Scientist: The target is a thioredoxin family protein from Pseudomonas.

Target sequence: MPEMTILEDVQAARQQLQPVPRPRPCVVLLHVEHCPPCKQLHPEVERVARVTPDVDFFSFQAEGQDALCEELGVVGFPAQVFTDCQGNQNAVVGTNWTRINSALDKLLPEHLRLKPRSP

Starting minibinder sequence: MSEEERLKEKLRKVAKKHGLEDKIIFSPKGSIYIHADINDFSEEQLEDIIEVYRELKKIGKLSSLEKFVLRNLEKRLKELKAQ

Predicted structure:
């Protein structure tokens, strides 16, 4: 079973990217075709999803989704949009796991923060 | 060669100059994507990239997302010059 849910269209992506309160924090991985760093990052995020059960993980191919990317403030790929339970959002672009882990830790209460994850 | 193609080749040369060949991505449809946090770009990298984006905009060959990217590159350059 996949640990990360593939979002099949932009409406499904917009539902998960709503900046509104939610029962569980989430991460949406945005990727495009012909993107070697996206191909590198995707399995790494899948591994993190398997060991991060309190967070919902999604993947969406954002090719051609200019309006969505502009609304999210996403200027590069791969990008991950982190949404906490209060609906606060931020994005991390690229494959820097120090920055990715920092964003992921902010989704969790301080006393539940995990040690930094490496790919 | 069209002016669009010439400018995209110029951007590839800028990418090569700065070691960014795997970070400035051209899709088969001709879209330009940046695989990097633009806050990591140096002032010189930003200046060279912005020059090409502005030329593409002038000839009407930037998508709405690419125009948004240009505005953010320019914002970052302005921040660096203000420090």
């Amino acid at each position: 079973m996949p640990e990360m849910t593939i979002l099949e269209d932009v409406q499904a992506a917009r539902q998960q990217l709503q900046p509104v309160p939610r029962p569980r924090p989430c991460v949406v991985l945005l990727h495009v075709e012909h993107c070697p760093p996206c191909k590198q990052l995707h399995p790494e995020v899948e591994r993190v999803a398997r060991v991060t059960p309190d967070v919902d993980f999604f993947s969406f191919q954002a090719e051609g989704q200019d309006a969505l990317c502009e609304e999210l403030g996403v200027v590069g790929f791969p990008a991950q949009v982190f949404t906490d339970c209060q609906g606060n959002q931020n994005a991390v672009v690229g494959t820097n796991w120090t920055r990715i882990n920092s964003a992921l830790d902010k989704l969790l209460p301080e006393h539940l923060r995990l040690k930094p994850r490496s790919p | 060669m069209s002016e669009e193609e010439r400018l995209k080749e110029k951007l590839r040369k800028v990418a090569k100059k700065h070691g960014l060949e795997d970070k400035i991505i051209f899709s088969p449809k001709g879209s330009i994507y940046i695989h990097a946090d633009i806050n990591d770009f140096s002032e010189e990298q930003l200046e060279d990239i912005i020059e090409v984006y502005r030329e593409l905009k002038k000839i009407g060959k930037l998508s709405s997302l690419e125009k948004f990217v240009l505005r953010n590159l320019e914002k970052r350059l302005k921040e660096l010059k203000a420090q």

Colleague: All structures and outcomes here are computational predictions, not measurements.

Scientist: The first step combines K13E and A36T in the binder. What happens?

Colleague: The modelled interface improves, and this design becomes the incumbent, the one we build on. Position 13, in helix 1, has no steady target contact as lysine or glutamate. Loop position 36 only grazes the target's F77 and V93, before and after. These contacts don't explain the gain, and neither substitution can be credited alone.

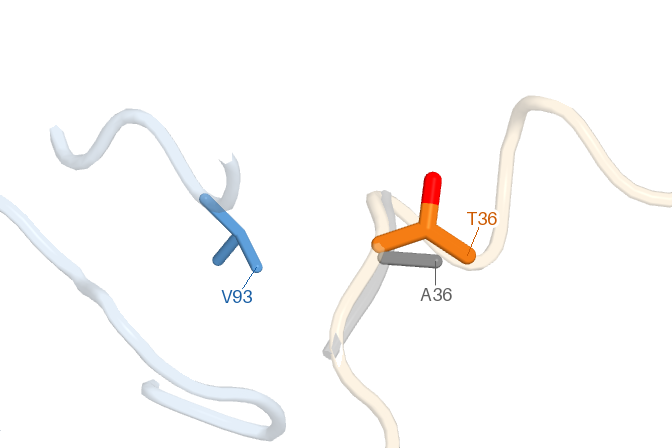
A36T near target V93, with the old side chain gray, the new one orange and the target blue. Throughout, dashed lines are the polar contacts of just the one model drawn; only those that persist from model to model count as bonds in the text.

Scientist: What about L65A, in helix 3?

Colleague: It underperforms badly in silico. The binder's L65 rests against the target's D66 and C69, and its backbone hydrogen-bonds to D66. With alanine, no reliable binding arrangement is predicted. The methyl group is probably too small to cover the surface that leucine does, so L65 stays.

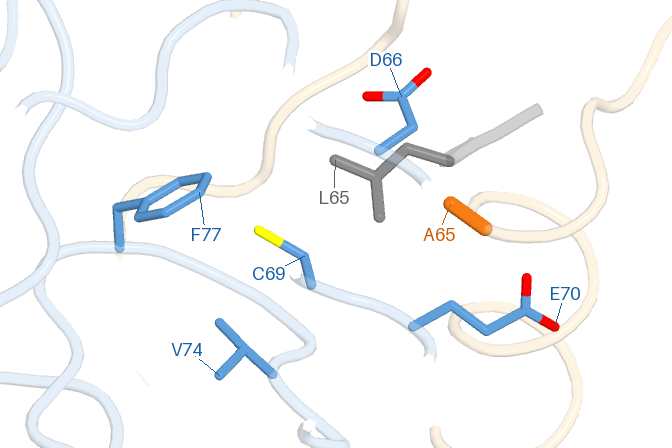
L65A with target D66, C69, E70, V74 and F77.

Scientist: Back in the loop, how does T36W fare?

Colleague: The modelled interface deteriorates, and we keep threonine. Where T36 brushes the target's F77 and V93, tryptophan brushes only V93, and the binder's L65 loses its contact with target C69. The bulky ring may shift the binder without finding useful packing of its own.

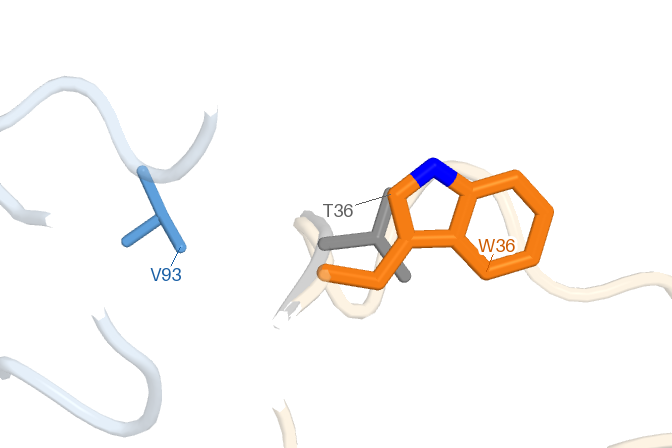
T36W beside target V93.

Scientist: And S64D, in helix 3?

Colleague: That underperforms the incumbent in silico and is dropped. Serine hydrogen-bonds to the target's D66, whereas aspartate hardly meets it. The likely reason is that a hydroxyl donor gives way to a negative charge beside an acidic residue.

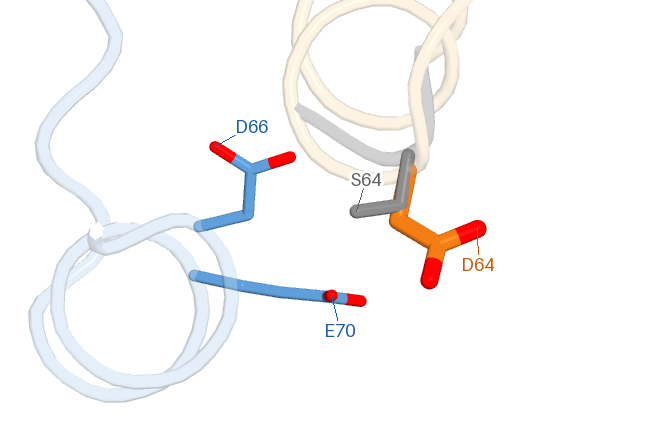
S64D with target D66 and E70.

Scientist: What does V69S do in the same helix?

Colleague: The modelled interface deteriorates sharply, so valine stays. The binder's V69 lies against the target's V75, but the serine variant cannot be placed on the target with confidence. This suggests that the hydrophobic contact matters and that a small polar group cannot replace it.

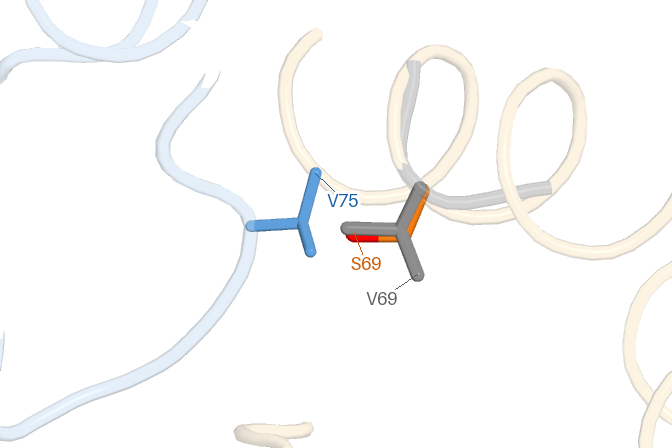
V69S beside target V75.

Scientist: How about I34Y, in strand 2?

Colleague: In silico it underperforms, and isoleucine is retained. Both residues make a backbone-to-backbone hydrogen bond with the target's F77, so the contacts don't explain the difference. Possibly a large aromatic side chain is harder to accommodate where the two chains run so close.

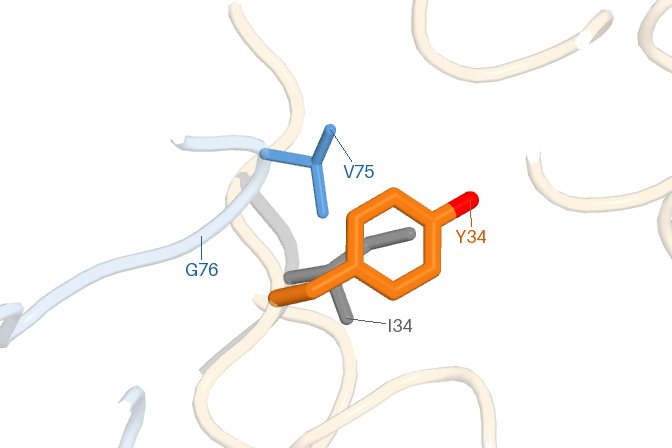
I34Y with target V75 and G76.

Scientist: Staying in that strand, what comes of S31R?

Colleague: It outperforms the incumbent in silico and is carried forward. Serine has no lasting target contact, while arginine forms a salt bridge with the target's D66. The binder's S64 and the backbone of its L65 also gain hydrogen bonds to target E70. A long, positive side chain seems to suit this acidic patch, and may help seat helix 3.

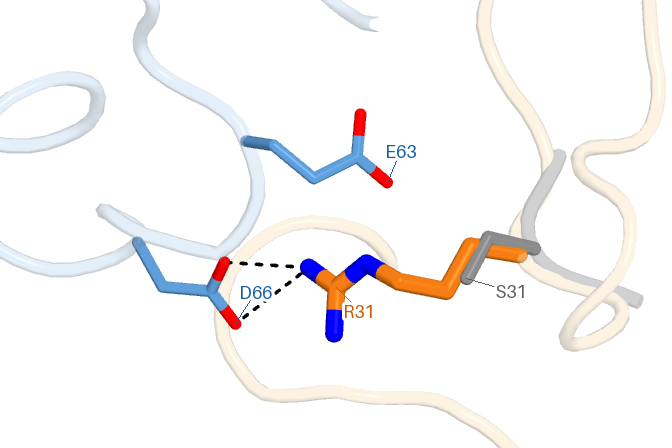
S31R with target E63 and D66.

Scientist: The next step pairs I38V, in a loop, with L65V. What is the result?

Colleague: A large deterioration of the modelled interface, and both are discarded. In the incumbent, I38 leans on the target's V75, while L65 meets target D66 and C69 and makes backbone hydrogen bonds to D66 and E70. With two valines, no dependable complex emerges. Shortening both side chains probably removes too much packing, but their shares can't be separated.

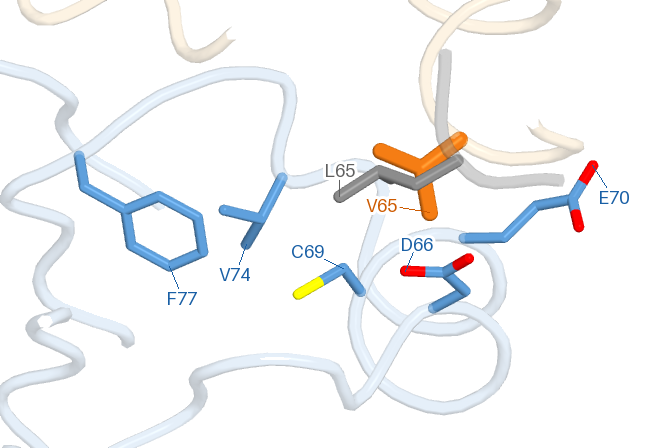
L65V with target D66, C69, E70, V74 and F77.

Scientist: What does I34T give?

Colleague: The modelled interface is essentially unchanged, so I34 remains. The backbone bond to the target's F77 persists, and the binder's L65 gains contact with F77 too. Threonine, like isoleucine, is beta-branched and suits a strand, which may be why it is tolerated better than tyrosine.

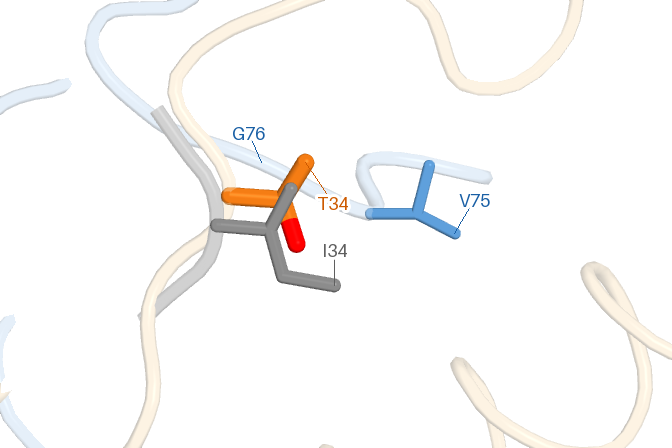
I34T with target V75 and G76.

Scientist: And the substitution L65F?

Colleague: It comes out about level in silico and isn't adopted. Phenylalanine still sits against the target's D66 and C69, but the backbone hydrogen bonds to D66 and E70 go, while the binder's D37 gains contact with target V93. Taken with alanine, this suggests the position needs hydrophobic bulk more than one exact shape.

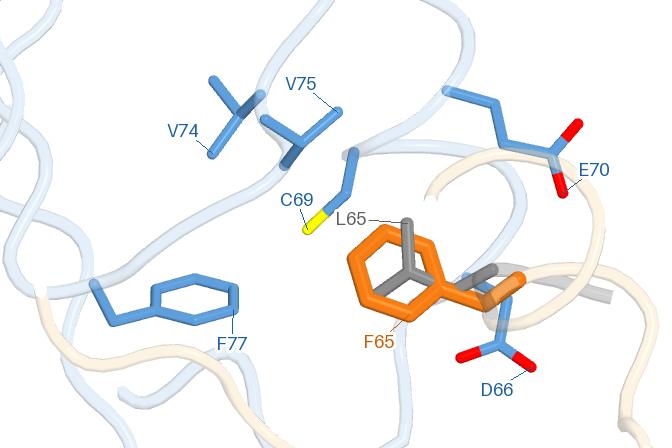
L65F with target D66, C69, E70, V74, V75 and F77.

Scientist: What happens with I25L, in strand 1?

Colleague: The modelled interface improves greatly, giving a new incumbent. Isoleucine skims the target's H34, and leucine skims its P36 instead. Such faint contacts don't account for so large a gain. Moving the side chain's branch point might let the strand settle differently, but that is conjecture.

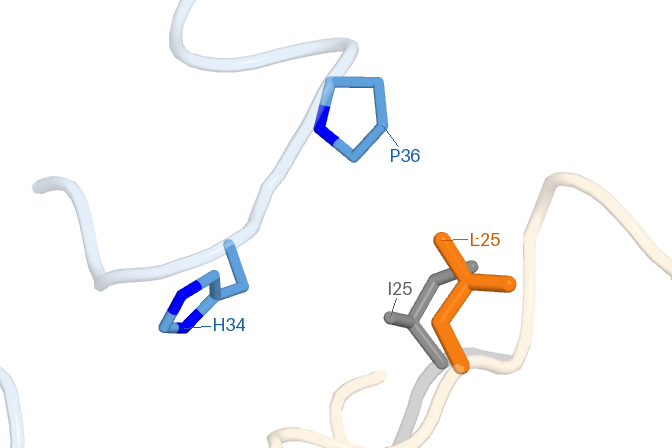
I25L with target H34 and P36.

Scientist: How does H35G do, in the loop after strand 2?

Colleague: It outperforms the incumbent in silico, and we keep it. Histidine lies against the target's C35, P37 and F77 and hydrogen-bonds to the F77 backbone, whereas glycine only grazes P37 and F77. Elsewhere, though, the binder's D22 now meets target P36, its L25 meets target C35, and its S27 hydrogen-bonds to target E63. Removing the side chain may let strand 1 and its neighbouring loop move closer, so even a well-connected residue can be worth replacing.

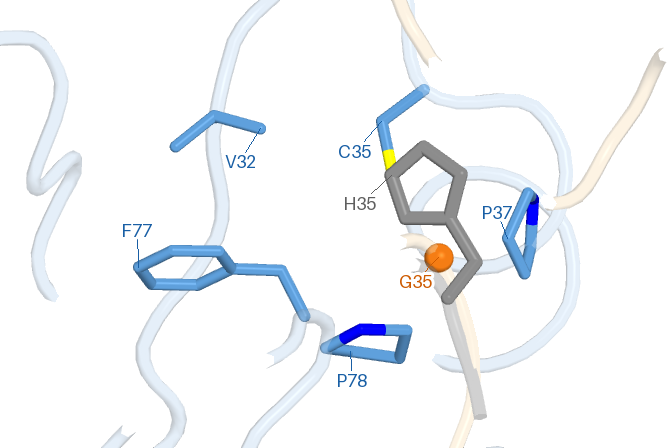
H35G with target V32, C35, P37, F77 and P78.

Scientist: What about D22E and R31K together?

Colleague: The modelled interface holds about steady, and neither is taken up. Either acid at loop position 22 contacts the target's P36. Lysine keeps the salt bridge to target D66 but lacks arginine's contact with target G64. Both substitutions preserve charge, which plausibly explains the similar result.

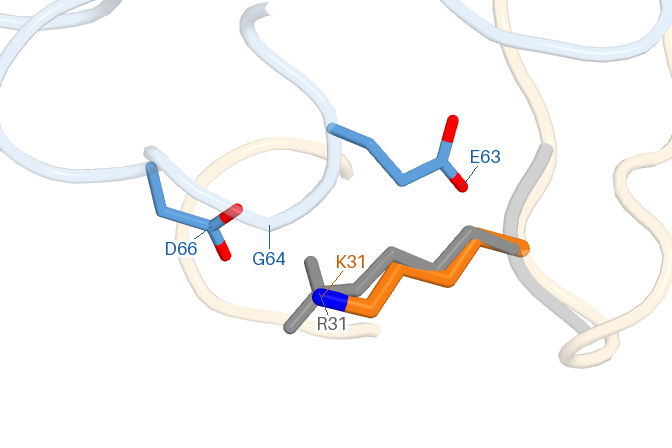
R31K with target E63, G64 and D66.

Scientist: And P28Q, in the loop between the strands?

Colleague: Roughly a tie in silico, so proline stays. Its ring rests on the target's H34, while glutamine hydrogen-bonds to that histidine. The binder's R31 also loses contact with target G64. The gains and losses appear to balance.

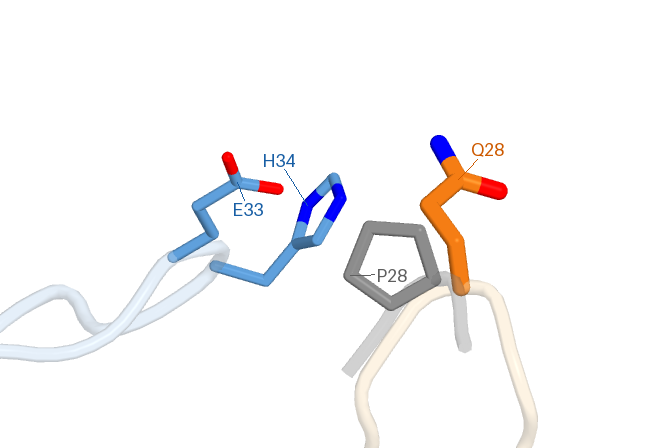
P28Q with target E33 and H34.

Scientist: How does I38L compare?

Colleague: It makes little difference to the modelled interface, and the incumbent stands. Both side chains nestle against the target's V75. They have the same size and nonpolar character, and this site apparently accepts either branching pattern.

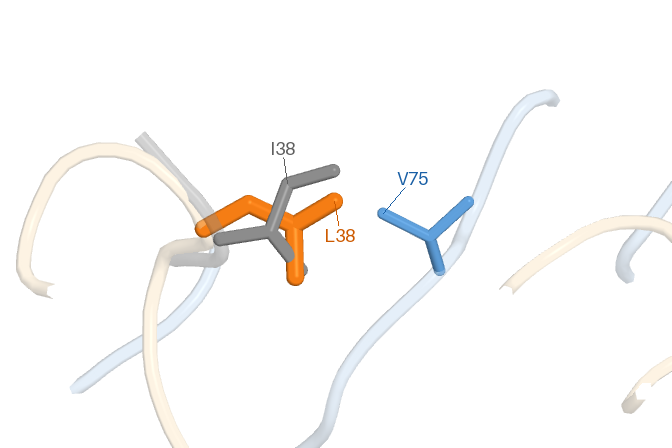
I38L beside target V75.

Scientist: What does F26I do, in strand 1?

Colleague: It performs about the same in silico, so F26 is retained. Phenylalanine has marginal contact with the target's H34, and isoleucine has no consistent contact. The binder's S27 loses its hydrogen bond to target E63, and its R31 loses contact with target G64, suggesting that neither interaction is essential.

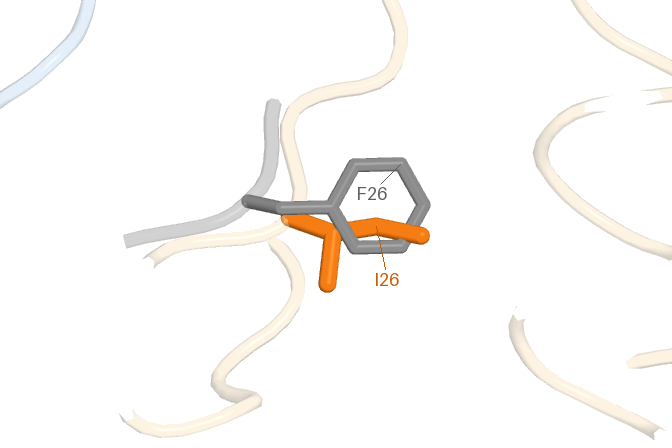
F26I, with no target residue close enough to be drawn.

Scientist: Which design is best overall?

Colleague: The one carrying K13E, I25L, S31R, H35G and A36T. It far outperforms the starting design in silico, and its interface is predicted with confidence.

Final sequence: MSEEERLKEKLREVAKKHGLEDKILFSPKGRIYIGTDINDFSEEQLEDIIEVYRELKKIGKLSSLEKFVLRNLEKRLKELKAQ

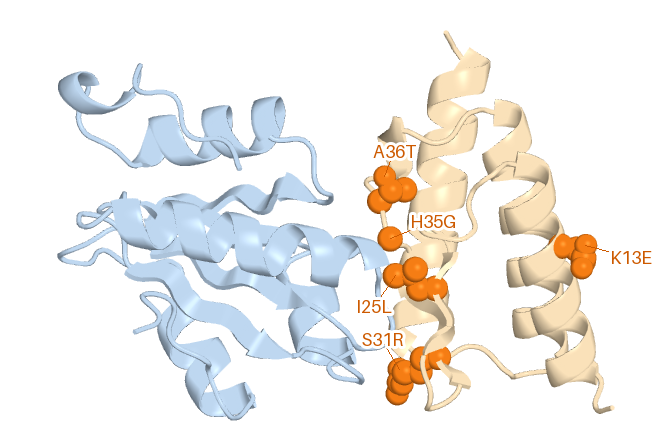
The whole final complex, with the target pale blue, the binder pale orange and the side chains that differ from the start as orange spheres.

Scientist: So what does this target want from a binder?

Colleague: The predictions favor nonpolar packing around the target's V75, which is contacted by the binder's I38, F68, V69 and N72. Position 38 accepts isoleucine or leucine, position 69 prefers valine to serine, and position 65 calls for a large hydrophobe, leucine or phenylalanine, against target D66 and C69. For the acidic patch of target D66 and E70, they favor a positive side chain at binder position 31 and a hydrogen-bond donor such as serine at 64.

They also favor a beta-branched residue at binder position 34, whose backbone pairs with target F77, along with glycine at 35 and leucine at 25, near target C35. The binder's Y33 meets target V32, E63 and F77, and its D37 and D40 form salt bridges with target R99, though no substitution tests these positions. In the binder, the predictions argue against shrinking 65 to alanine, shortening 38 and 65 together, making 69 small and polar, placing an acid at 64, or putting bulky aromatics at 34 or 36.